Client: The target is a cytidyltransferase-like domain-containing protein from Bacillaceae.

Target sequence: MNSKLVTVNSLVDIVKEQKKKQHNIILAGGCFDFFHPGHLDYLREAKLLNGVVIVGVNSDQSFTKVKGKPPLFTFMDRVSILSALEYVDYVVKIDEFNLADMIEKIKPNYFVKGIDYKGKLIPEHRTAHIVGTKVLCLGKRKRFSSTELKNTLKY

Starting binder sequence: MKKPTPQEFVDAAIALIEDNEEMLSILMGFLGEEVKAGPDGKPIFPDDFNPEKRLEEYKNEEGKTEEEKELVKILEKVLKELKKQQ

Co-folded model of the target and the binder:
């Protein structure tokens, strides 16, 4: 399987070229640990915005800082899953708590978050406002989350 | 009478903004860099954050978009309503 993982420097060049072609740039964030159909709905809706879908995926270290415990699947396992999805064009590693720095670097047309964040203030809101990125909450109201599924399995 | 807390101010603003993510982005810009997005979408305010003072400063800034002007209207309404509850 060909990985869609790119470095930040490569991503900046890719985004410049895609913008020259008048393509939308869509940045989607997430930890993407225990992958479930809600993640799939989220990424499909991102692709429907008609552009290049870039997924920012937390490193194992930044995941642990955000969630308070290590991920079930390693960074590379999560990248492998995302790289298999037709809705994902590129994946980039996120070492920070959030995607605000990535938004500043690539200035996407859209930054997308899962529906569980609807109506909530997030760090990316301020940077998105500054650079002119539109924030959207995507996905359907989910029946499960990665945290709930892991708790249900009780290992 | 008690002044509304920064959290009461922001909670009321979010209630009026509802699902408008663009307005949430503008609200976060309004709050400034020293206000952090906290857990579960609750901001973390510096001890001396004053919503009325911040709103007066923001109103005097030039070059607002129509959406930023709409935020001003929302925040003025919030302050008016919170003062009535005193």
């Amino acid at each position: 399987m060909n990985s869609k993982l790119v470095t930040v420097n490569s991503l900046v060049d890719i985004v410049k070229e895609q913008k020259k072609k008048q393509h939308n740039i869509i940045l989607a964030g997430g930890c993407f640990d225990f992958f479930h159909p809600g993640h799939l709905d989220y990424l499909r809706e991102a692709k429907l915005l008609n552009g290049v879908v870039i997924v920012g995926v937390n490193s194992d270290q930044s995941f642990t800082k955000v969630k308070g415990k290590p991920p079930l699947f390693t960074f590379m396992d999560r990248v492998s899953i995302l790289s298999a999805l037709e809705y994902v064009d590129y994946v980039v590693k996120i070492d920070e708590f959030n995607l605000a720095d990535m938004i500043e670097k690539i200035k996407p047309n859209y930054f997308v978050k899962g529906i569980d964040y609807k109506g909530k203030l997030i760090p990316e809101h301020r940077t998105a406002h500054i650079v002119g990125t539109k924030v959207l909450c995507l996905g359907k109201r989910k029946r499960f989350s990665s945290t709930e599924l892991k708790n249900t399995l009780k290992y | 009478m008690k002044k509304p807390t920064p959290q009461e101010f922001v909670d009321a603003a979010i209630a009026l903004i509802e699902d408008n993510e663009e307005m949430l982005s503008i609200l976060m810009g309004f709050l400034g860099e020293e206000v952090k997005a906290g857990p579960d979408g609750k901001p973390i305010f510096p001890d001396d954050f004053n919503p009325e003072k911040r709103l007066e400063e923001y109103k005097n800034e030039e070059g607002k978009t129509e959406e930023e002007k709409e935020l001003v209207k929302i925040l003025e309404k919030v302050l008016k309503e919170l003062k009535k509850q005193q």

Consultant: Every structure and outcome here is predicted by a model, not measured in an experiment.

Client: In the first trial, does changing the binder's E to R at position 33 make it bind less or more avidly?

Consultant: About equally avidly, by prediction. This loop residue only grazes the target's R126 with either side chain, which may be why reversing its charge matters so little. The starting design remains the parent sequence, the one each trial builds on and is compared with.

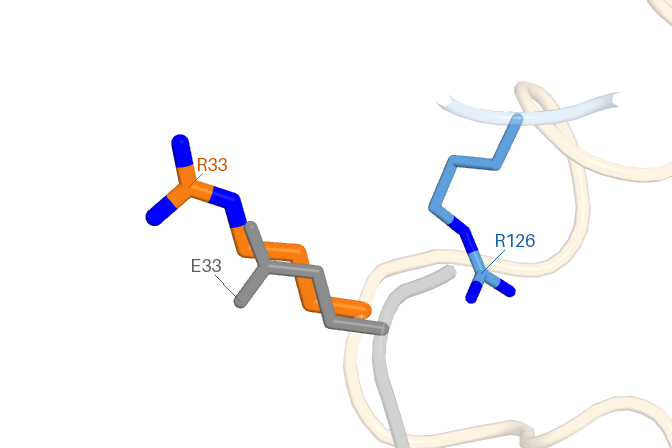
E to R at position 33 beside target R126, with the old side chain gray, the new one orange and the target blue. Dashes in these pictures mark polar contacts in a single prediction; a bond that most other predictions lack is treated as absent in the text.

Client: Say what E to N at position 21, with S to L at position 25, does to the interaction.

Consultant: The pair loosens the predicted interaction greatly. In the parent sequence's second helix, E21 hydrogen-bonds to target H125 and the G119 backbone and lies against V135 and C137, while binder S25 rests on H125. The variant cannot be placed reliably, and neither change can be blamed alone.

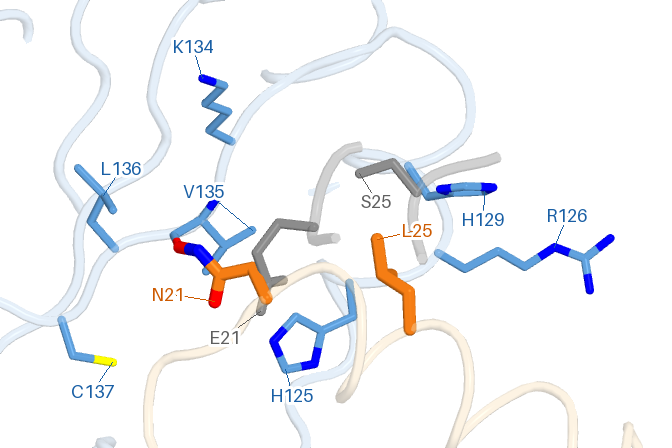
E to N at position 21 and S to L at position 25, with target residues including H125, V135 and C137.

Client: Should I prioritize L to Q at position 27 with D to A at position 40?

Consultant: No, predicted binding falls sharply, and no dependable bound arrangement emerges. Binder L27, in the second helix, meets target L121, while the loop residue D40 only brushes target K120. Losing a nonpolar partner for L121 is a plausible cause, though the trial does not isolate it.

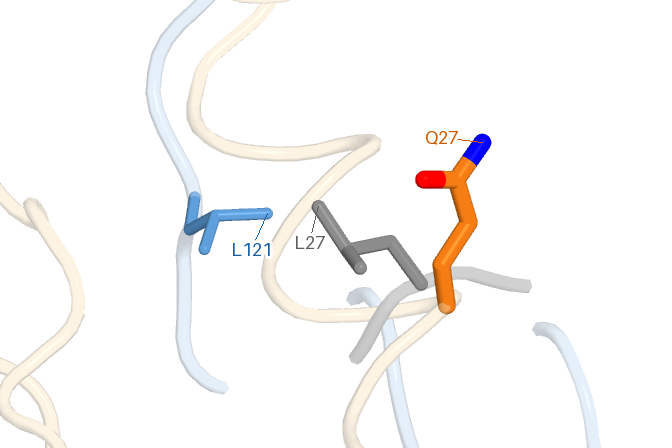
L to Q at position 27, overlaid on the parent sequence's pose, near target L121.

Client: Will L to I at position 31 let the binder engage more strongly?

Consultant: No, far less strongly in the model. Binder L31, in the second helix, hardly reaches target L121, and the variant's placement is uncertain, so contacts do not explain this. Isoleucine branches close to the backbone and may fit the helix poorly.

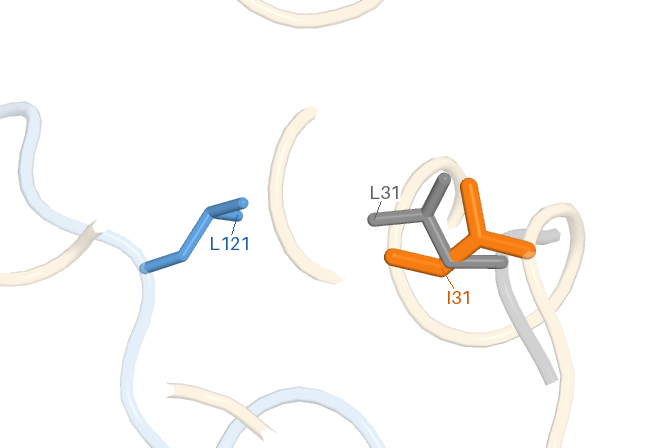
L to I at position 31, near target L121.

Client: Can G to M at position 29 be regarded as beneficial for engagement?

Consultant: Yes, it is predicted to be highly beneficial. Glycine, in the second helix, scarcely meets target H129, whereas methionine lies against R126, H129 and I130. It probably fills empty space and may steady the helix. The gain comes although binder E21 loses its hydrogen bond to target G119 and contact with C137, and binder E68 its hydrogen bond to H129. M29 joins the parent sequence.

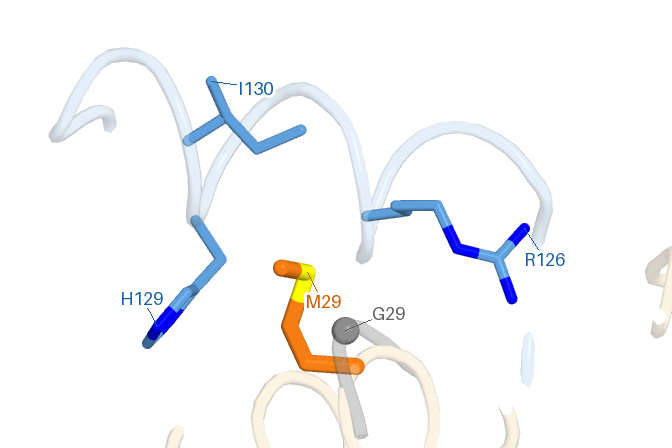
G to M at position 29, with target R126, H129 and I130.

Client: With E to Q at position 21, is binding less or more avid?

Consultant: Less avid, as computed. In the current parent sequence, E21 forms a salt bridge with target K113. Glutamine keeps the hydrogen bond to target H125 and the contact with V135, and adds C137, but cannot form that bridge. The charge therefore seems to matter.

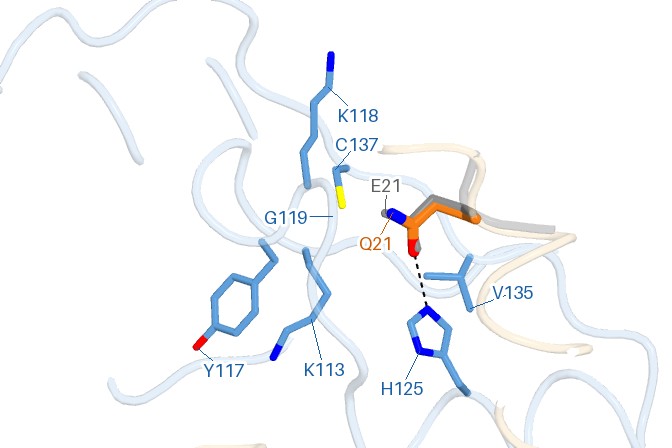
E to Q at position 21, with target residues including K113, H125, V135 and C137.

Client: What does M to Y at position 28 do to the interaction?

Consultant: It loosens the modelled interaction greatly. Binder M28, in the second helix, nestles against target L121 and H125, its backbone hydrogen-bonding to R126. Tyrosine keeps all that and adds packing against P123 and R126, but binder V35 loses its backbone hydrogen bond to R126. The bulky ring may disturb that arginine's seat.

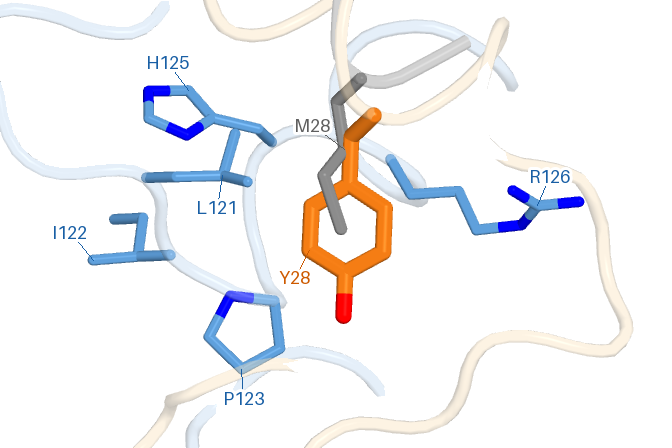
M to Y at position 28, with target L121, I122, P123, H125 and R126.

Client: Does M to E at position 29 deserve priority?

Consultant: No, expected binding falls. Glutamate still touches target R126, H129 and I130, and binder E68 even gains packing and a hydrogen bond with H129. A charged group probably suits the nonpolar I130 less well than methionine does.

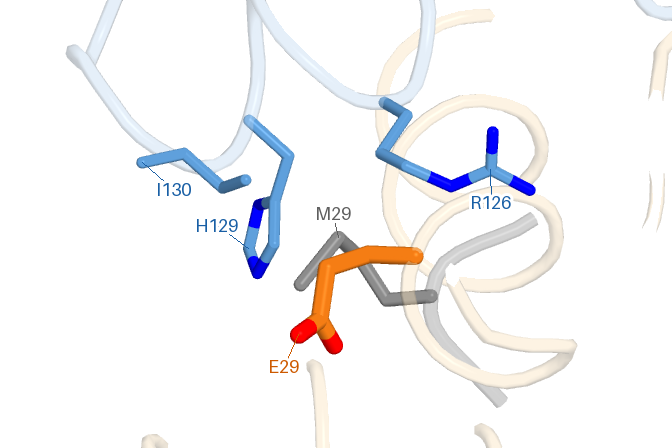
M to E at position 29, with target R126, H129 and I130.

Client: Will G to W at position 32 make engagement stronger?

Consultant: No, it is predicted to be much weaker, with no trustworthy docking. The backbone of this binder loop glycine hydrogen-bonds to target R126. Glycine allows turns that other residues resist, so tryptophan may distort the loop or simply not fit.

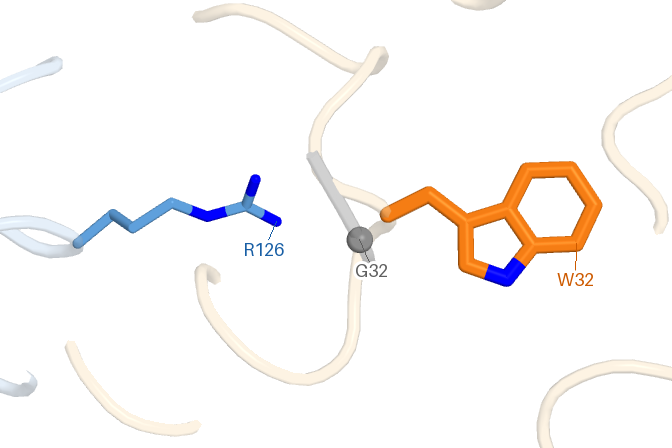
G to W at position 32, near target R126.

Client: Is E to W at position 33, with P to M at position 43, beneficial?

Consultant: No, the pair is computed to be inconsequential. Both old residues only skim the target. Now W33 lies against target R126 and I130, and M43, in the binder's second strand, against target L121. The added contact brings no evident gain, and neither change is kept.

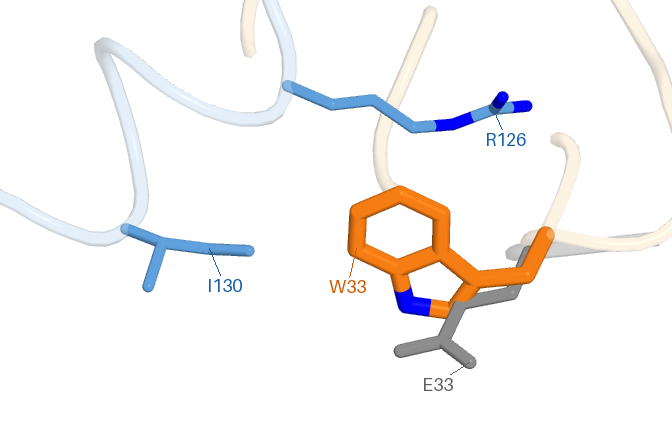
E to W at position 33, with target R126 and I130.

Client: Does M to E at position 28, with E to D at position 33, give less or more avid binding?

Consultant: Far less avid, by prediction, and the variant has no convincing placement. Binder E33 is peripheral, whereas M28 covers target L121 and H125. I suspect the cost of putting charge beside that leucine, although the changes are not separated.

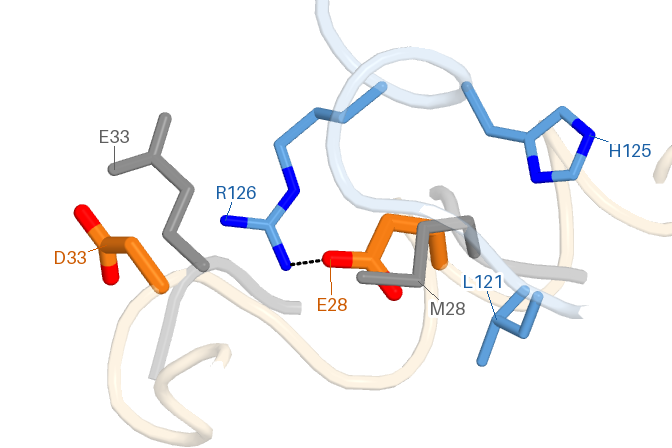
M to E at position 28 and E to D at position 33, with target L121, H125 and R126.

Client: Say what S to D at position 25 does to the interaction.

Consultant: It loosens the predicted interaction severely. Serine simply rests on target H125. Aspartate also hydrogen-bonds to it and touches target H129, but binder E21 loses its own bond to H125. The neighboring acids may compete for that histidine and repel each other.

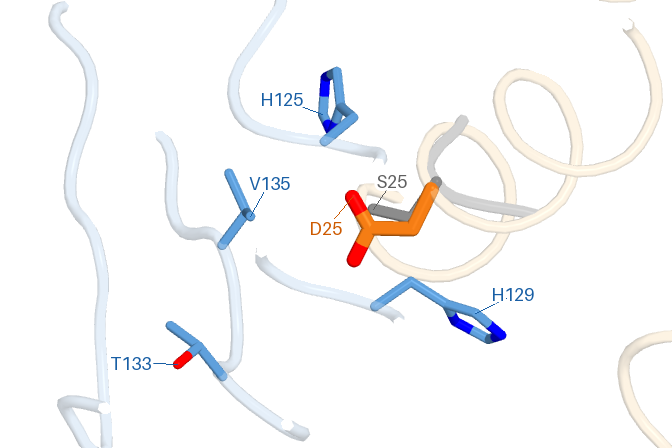
S to D at position 25, with target H125, H129, T133 and V135.

Client: Should I prioritize I to L at position 14 with M to Y at position 29?

Consultant: Yes, computed binding rises. In the first helix, leucine meets target L121 as isoleucine does. Tyrosine keeps target H129 and I130 but leaves R126, and binder E68 gains packing and a hydrogen bond with H129. An aromatic ring may suit that histidine, but neither change earns the credit alone. Both enter the parent sequence.

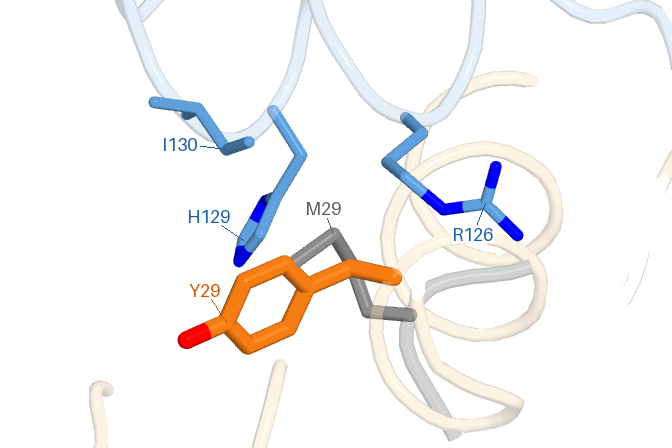
M to Y at position 29, with target R126, H129 and I130.

Client: Will L to E at position 24 let the binder engage more strongly?

Consultant: No, much less strongly, as modelled. Binder L24, in the second helix, sits against target G119, L121 and H125. Glutamate instead forms a salt bridge with target K118 and a hydrogen bond to the G119 backbone. The binder shifts: its L14 leaves L121 for G119, and its E21 pairs with K118 as its D19 lets go. The new polar contacts apparently cannot replace the nonpolar fit.

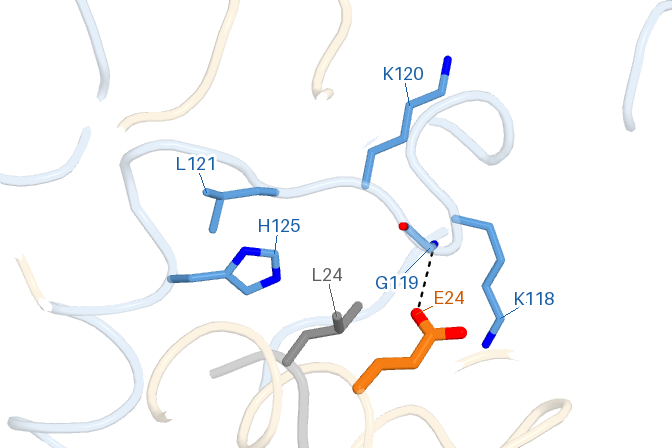
L to E at position 24, with target K118, G119, K120, L121 and H125.

Client: Can L to K at position 24, with Y to L at position 29, be considered beneficial?

Consultant: No, the pair is predicted to be very detrimental. Both positions keep their target neighbors, and L29 adds target R126. However, binder E21 loses its bridge to target K113, binder M28 its contact with L121, and binder E68 its hydrogen bond to H129. Charge beside L121 may be responsible, but losing tyrosine could contribute.

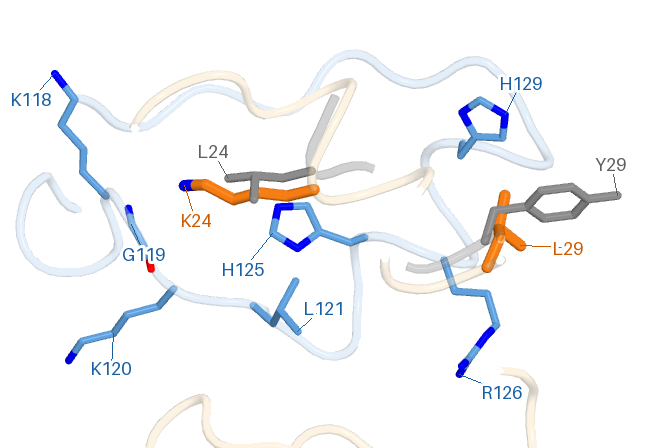
L to K at position 24 and Y to L at position 29, with target residues including L121, H125, R126 and H129.

Client: With E to K at position 18 and V to I at position 35, is binding less or more avid?

Consultant: Less avid, the model suggests. Both lie in binder loops. Position 18 only grazes target G119 either way, but V35's backbone hydrogen-bonds to target R126, and I35 makes no lasting contact. That loss is the likelier cause, though it is not isolated.

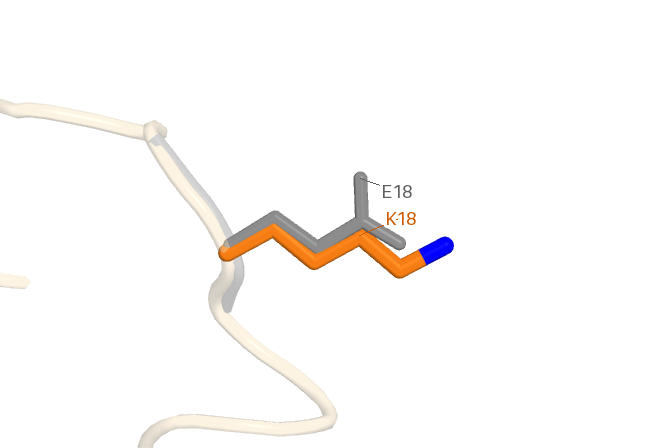
E to K at position 18, with no target residue close enough to draw.

Client: Which design comes out best overall?

Consultant: The one carrying I to L at position 14 and G to Y at position 29, reached by way of methionine. It is predicted to bind far better than the start, with a confidently modelled interface.

Final sequence: MKKPTPQEFVDAALALIEDNEEMLSILMYFLGEEVKAGPDGKPIFPDDFNPEKRLEEYKNEEGKTEEEKELVKILEKVLKELKKQQ

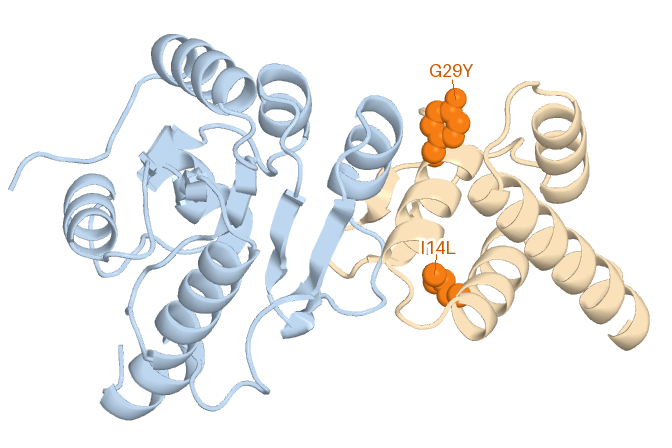
The final complex, with the target pale blue, the binder pale orange and side chains that differ from the start as orange spheres.

Client: What does this target want from a binder?

Consultant: The predictions favor a helix presenting nonpolar side chains to target L121 and H125: binder L24, L27 and M28, supported by L14. At position 29 they favor a large, uncharged residue, methionine or tyrosine, over target H129 and I130. They also favor glutamate at 21 to reach target K113 and H125, a small serine at 25, and a loop whose G32 and V35 backbones hold target R126. Binder position 33 tolerates arginine or tryptophan without evident benefit.

They disfavor charge at binder positions 24, 25, 29 and probably 28, bulky rings at 28 or 32, and isoleucine at 31. Extra contacts alone do not ensure better predicted binding, so check what each change displaces.